Side-chain changes in a minibinder against integration host factor subunit alpha

The target was integration host factor subunit alpha from Pseudomonadota.

Target sequence: MTLTKKELAQNLSDQTELSLADAKKFVDLFFDTIKEQLNSGKTVKLSGFGTFDIVQTKERVGRNPKTMEEFPIPSKRKVKFTVSPKVKKSIN

Starting binder sequence: SLPGESDEATVDRELLEDLGGGSPVDMRRFLRVGRVIKRLKEEAEVDDSPASRRRRKAELVEALLEVLAPELRLLAERIADRHMA

All structures and rankings here came from computed predictions of the interface, and none was checked by experiment.

The first candidate carried Lys41Leu in the binder's second helix, where the lysine had formed a salt bridge with target Asp22. It ranked far lower than the start, and no reliable bound arrangement emerged. Leucine cannot pair with a carboxylate, so the lost charge probably mattered.

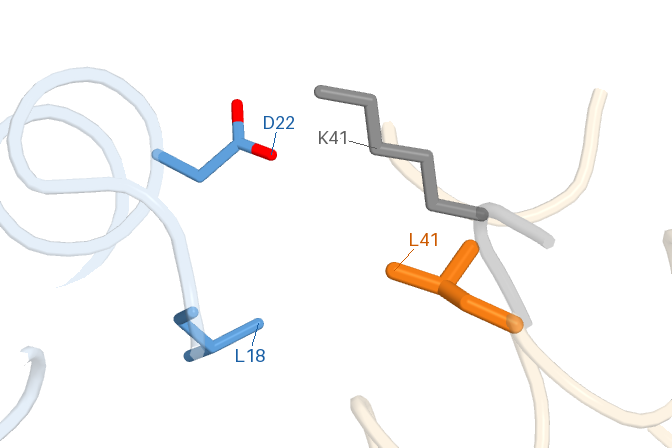
Lys41Leu is shown near target Leu18 and Asp22, with the old side chain gray, the new one orange and target residues blue. Each close-up shows one of several predicted models, with close polar atoms joined by dashes; the text goes by what most predictions agree on, which may be fewer bonds.

Leu31Asn, in the same helix, replaced a leucine that lay against target Leu12, Gln15 and Thr16. This candidate also ranked far lower. Its placement was uncertain, but polar asparagine was probably a poor substitute for a hydrocarbon surface against the target helix.

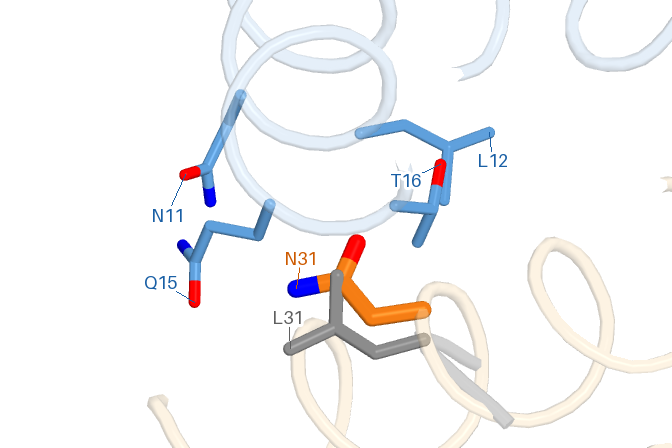
Leu31Asn is overlaid on the earlier pose beside target Asn11, Leu12, Gln15 and Thr16.

Leu68Gln altered a binder loop residue that only grazed target Lys45, Leu46 and Ser47. The ranking fell far lower, with no dependable model of the complex. Such light contacts did not explain the drop, though the leucine may have steadied its binder neighbors Val67 and Ala69, which hydrogen-bonded to the target backbone.

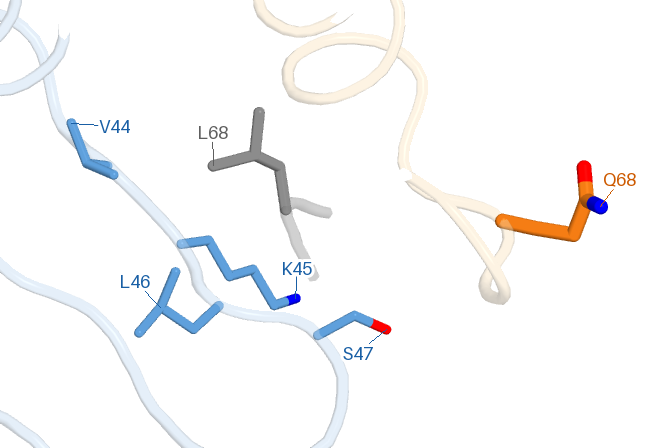
Leu68Gln is overlaid on the earlier pose along target Val44, Lys45, Leu46 and Ser47.

In the binder's fourth helix, Arg82Ile replaced an arginine that touched target Leu29, hydrogen-bonded to Thr33 and formed a salt bridge with Glu36. The candidate ranked far lower and could not be placed with confidence. A likely cause was that isoleucine could supply neither polar interaction.

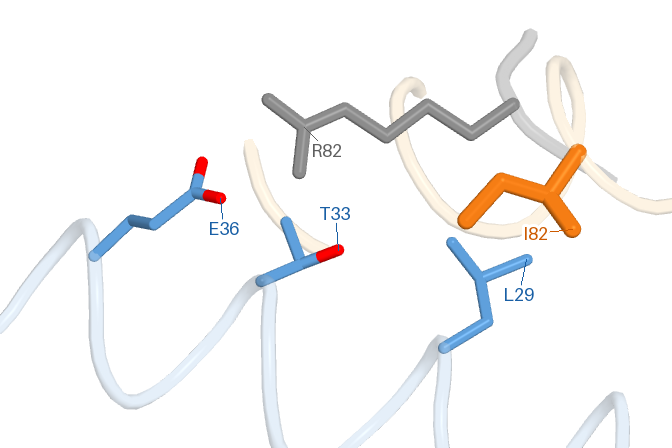
Arg82Ile is overlaid on the earlier pose near target Leu29, Thr33 and Glu36.

Met27Lys changed a second-helix methionine resting on target Leu8 and Asn11. It too ranked far lower, leaving the start as the running best. No trustworthy pose resulted, perhaps because a charge was costly beside the target's leucine.

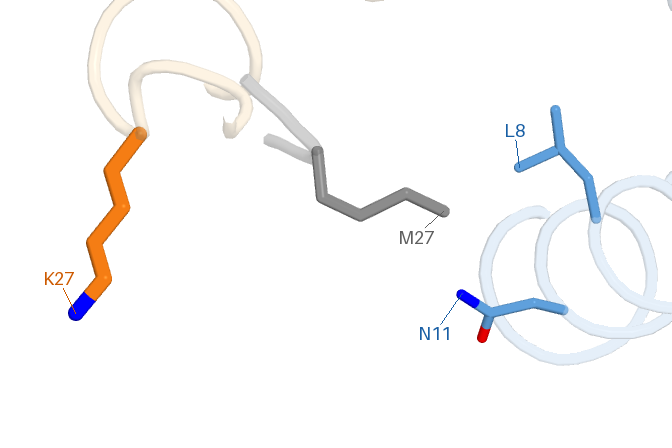
Met27Lys is overlaid on the earlier pose beside target Leu8 and Asn11.

Glu14Tyr, in the binder's first helix, replaced a glutamate touching target Val79. It ranked higher and became the running best. The tyrosine lay against target Phe52 and Phe81, whose rings probably suited it better than they would a carboxylate. Elsewhere on the helix, binder Asp7, Glu8 and Val11 gained contacts with target Val79, Lys35 and Leu38, respectively.

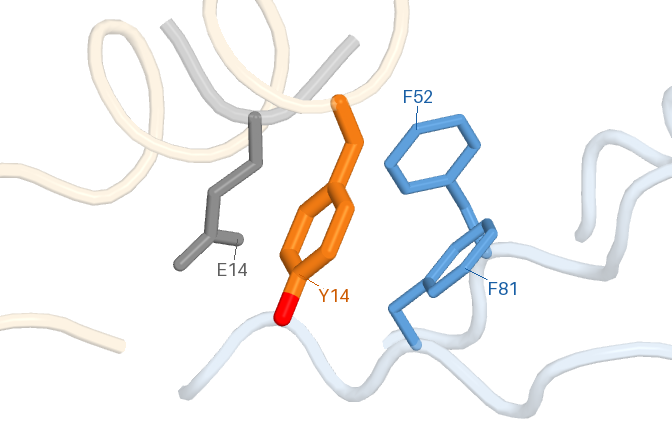
Glu14Tyr is shown by target Phe52 and Phe81, with the old binder overlaid on the new pose.

One turn along, Asp18Ala shortened a binder residue that now met target Leu46 and Phe49. The candidate ranked higher, and the change was kept. Alanine still touched Phe49, while binder Leu75 regained a contact with target Thr33 lost in the previous step. Removing a charge from a nonpolar patch likely helped, since burying a carboxylate strips away its water.

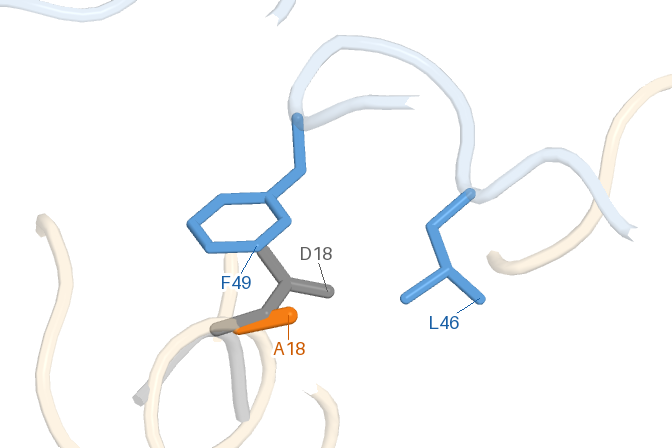
Asp18Ala is shown with target Leu46 and Phe49.

Gly34Tyr added a ring to the second helix, where glycine had scarcely reached target Leu12, Thr16 and Leu18. It ranked lower than the running best. The tyrosine contacted those residues plus target Ala23 and Phe26, and hydrogen-bonded to the backbone of Ala23 and Val27. However, binder Phe30 lost target Leu8 and Val27, suggesting that the added bulk disturbed a better fit.

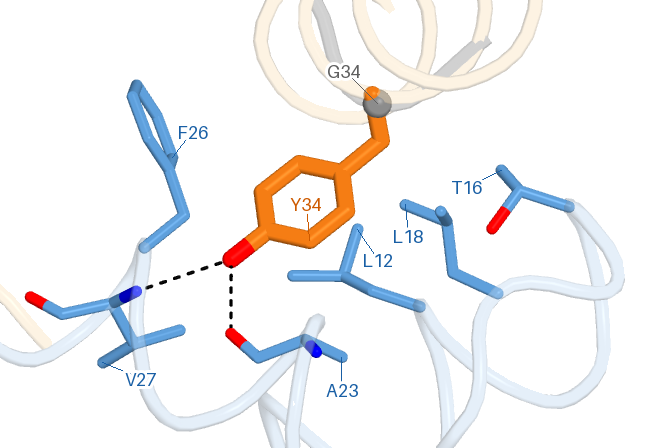
Gly34Tyr is shown among target Leu12, Thr16, Leu18, Ala23, Phe26 and Val27.

Leu72His changed a binder loop residue lying on target Val44 and Lys45. The ranking was about level, so leucine stayed. Histidine kept these partners and added a hydrogen bond to the Lys45 backbone, while binder Leu75 lost target Thr33. The gain and loss may have offset each other.

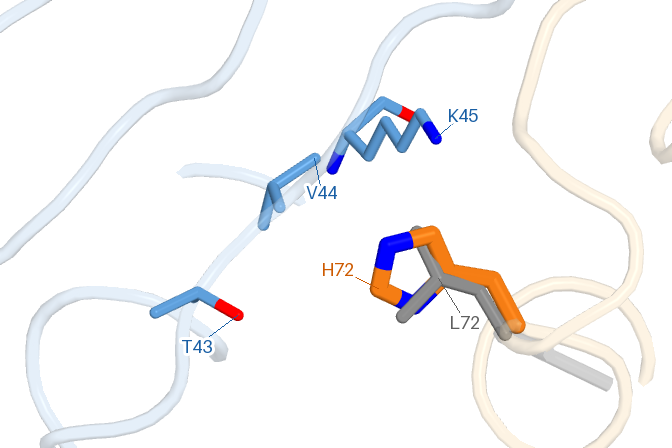
Leu72His is shown beside target Thr43, Val44 and Lys45.

Back in the first helix, Glu17Leu replaced a glutamate in contact with target Phe49. This candidate ranked about the same and was set aside. Leucine only brushed the ring, so its greater hydrophobicity apparently found little use.

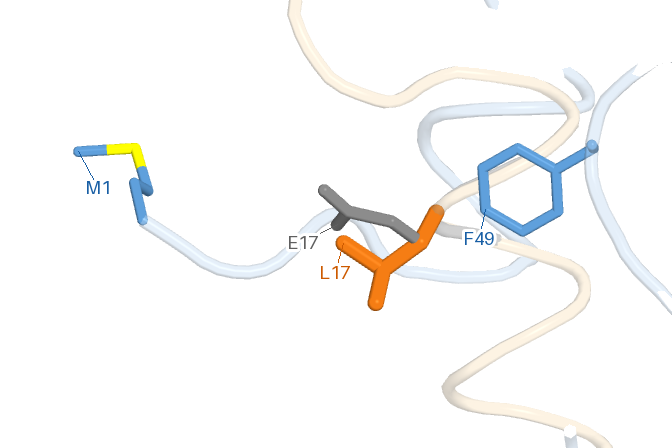
Glu17Leu is shown with target Met1 and Phe49.

Leu16Tyr enlarged the adjacent binder residue, which sat among target Leu3, Thr4, Lys5, Leu8 and Phe31. The ranking hardly moved, and the running best stood. Tyrosine kept Thr4 and Leu8 and reached target Glu7 with a hydrogen bond, perhaps a fair trade for the packing it gave up.

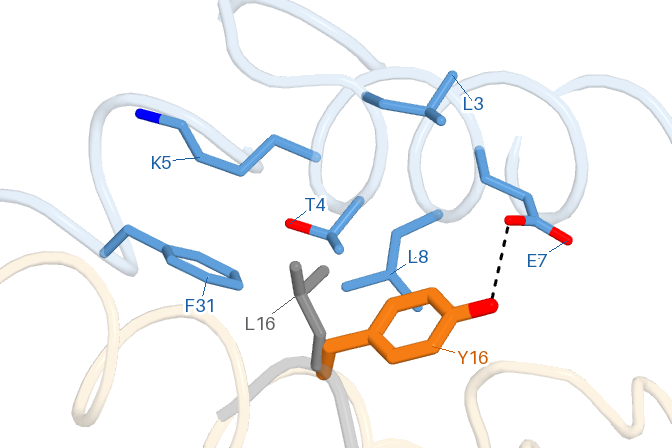
Leu16Tyr is shown among target Leu3, Thr4, Lys5, Glu7, Leu8 and Phe31.

Asp26Met changed a second-helix aspartate that had only slight contact with target Phe49. It ranked higher and was carried forward. Methionine reached target Leu46 and binder Ser23 met target Phe49, although binder Leu19 lost target Phe31. A flexible nonpolar chain probably suited this hydrophobic patch better than a short, charged one.

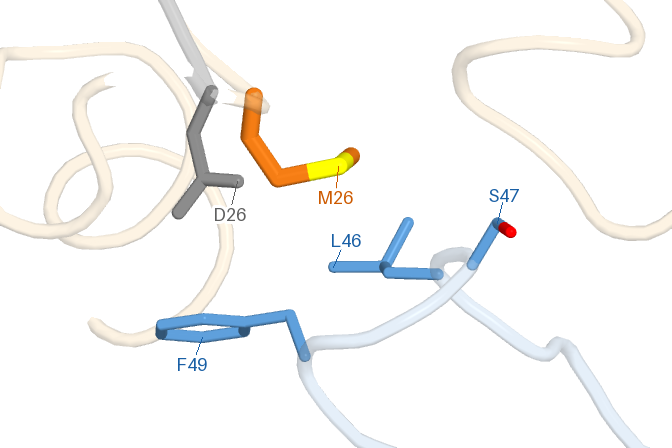
Asp26Met is shown near target Leu46, Ser47 and Phe49.

Leu15Phe enlarged a first-helix leucine nestled among target Phe31, Ile34, Leu46 and Phe52. The result ranked lower and was dropped. The ring gained target Phe30 but lost Ile34 and Phe52, and binder Asp7 lost its hydrogen bond to the target Val79 backbone. The pocket seemed to favor leucine's shape over a broad, rigid ring.

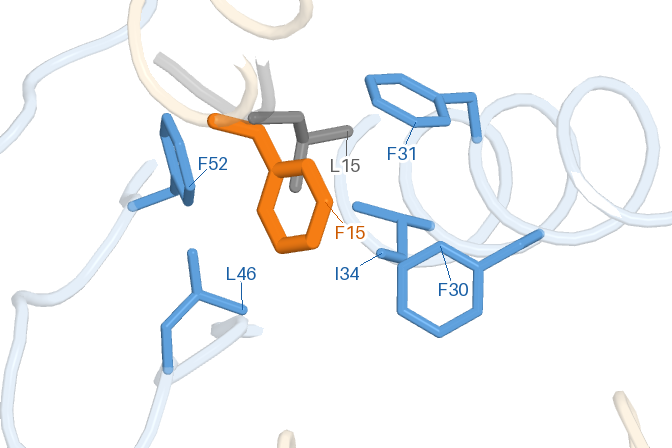
Leu15Phe is shown among target Phe30, Phe31, Ile34, Leu46 and Phe52.

Tyr14Met revisited the binder tyrosine lying against target Phe52 and Phe81. It ranked about even with the running best, and tyrosine was retained. Methionine touched the same rings, which suggested that the position needed nonpolar surface more than aromaticity itself.

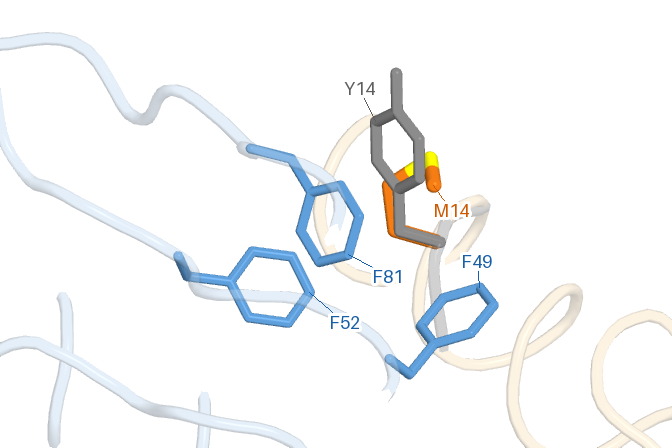
Tyr14Met is shown with target Phe49, Phe52 and Phe81.

Ala18Phe put a ring where the binder's alanine had touched target Phe49. This ranked lower, so alanine remained. Phenylalanine reached target Leu46 as well, but binder Ser23, Met26 and Arg29 lost their respective contacts with target Phe49, Leu46 and Ser47. Crowding was the likely cause: alanine had now outranked both a charged residue and a bulky one.

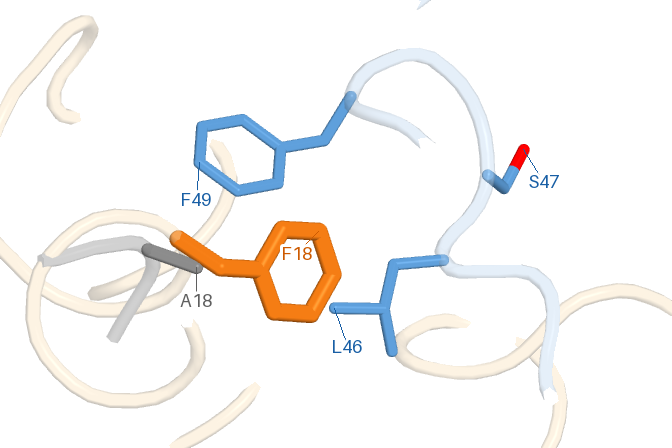
Ala18Phe is shown beside target Leu46, Ser47 and Phe49.

Glu71Ile replaced a binder loop glutamate that had formed a salt bridge with target Lys45 at the start but now only skimmed it. The candidate ranked lower and was not kept. Isoleucine found no consistent partner, while binder Leu19 lost target Phe30 and binder Arg29 lost its hydrogen bond to target Ser47. The local contacts explained little, although glutamate may have offered longer-range attraction.

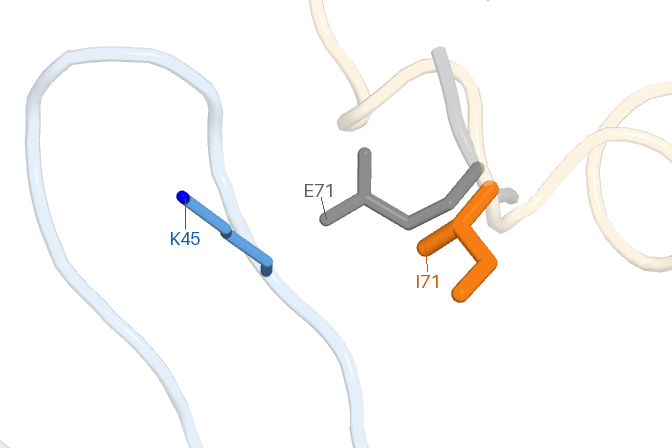
Glu71Ile is shown near target Lys45.

Leu16Ile moved the branch point of the binder side chain touching target Leu3, Thr4, Lys5, Leu8 and Phe31. The ranking was essentially unchanged, and leucine stayed. Isoleucine kept all those partners except Leu8. Together with the tyrosine result, this pointed to a tolerant site.

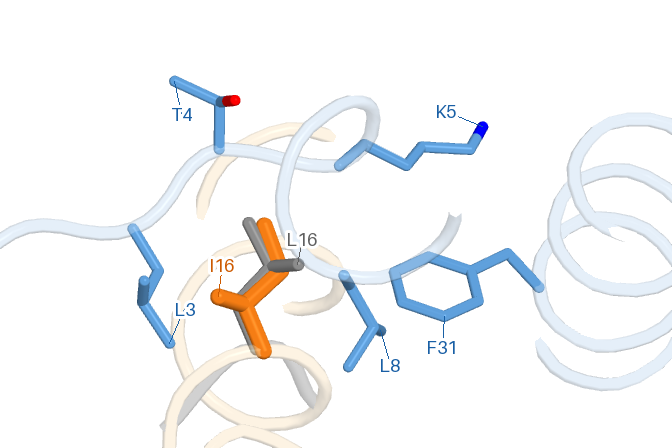
Leu16Ile is shown among target Leu3, Thr4, Lys5, Leu8 and Phe31.

The best design overall carried Glu14Tyr/Asp18Ala/Asp26Met. It ranked far higher than the start and had a confidently predicted interface.

Final binder sequence: SLPGESDEATVDRYLLEALGGGSPVMMRRFLRVGRVIKRLKEEAEVDDSPASRRRRKAELVEALLEVLAPELRLLAERIADRHMA

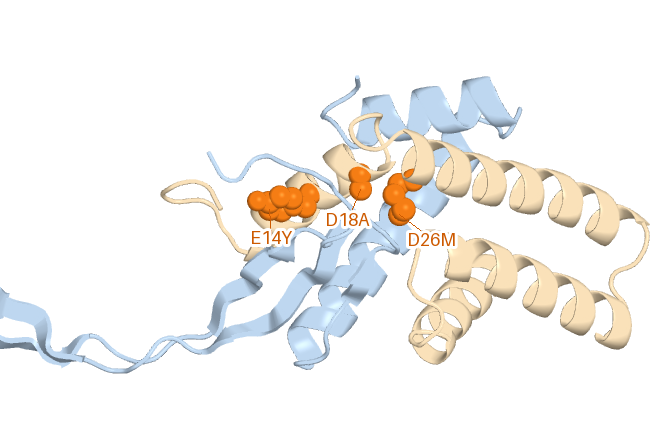
The final complex is shown with the target pale blue, the binder pale orange and the side chains that differ from the start as orange spheres.

Taken together, the predictions favored uncharged side chains of fitting size against target Leu46, Phe49, Phe52 and Phe81. On the binder, that meant tyrosine or methionine at 14, leucine at 15, alanine at 18 and methionine at 26. Binder Phe30 and Leu31 extended the nonpolar interface around target Leu12, though Phe30 was never varied. Binder positions 16, 17 and 72 tolerated the alternatives tried.

The predictions also favored keeping binder Lys41 and Arg82 opposite target Asp22 and Glu36, and retaining Leu68 and Glu71 in the loop alongside the target strand. They disfavored acids at binder positions 14, 18 and 26, lysine at 27, asparagine at 31, and large rings at 15, 18 and 34, where new contacts came at the expense of existing ones.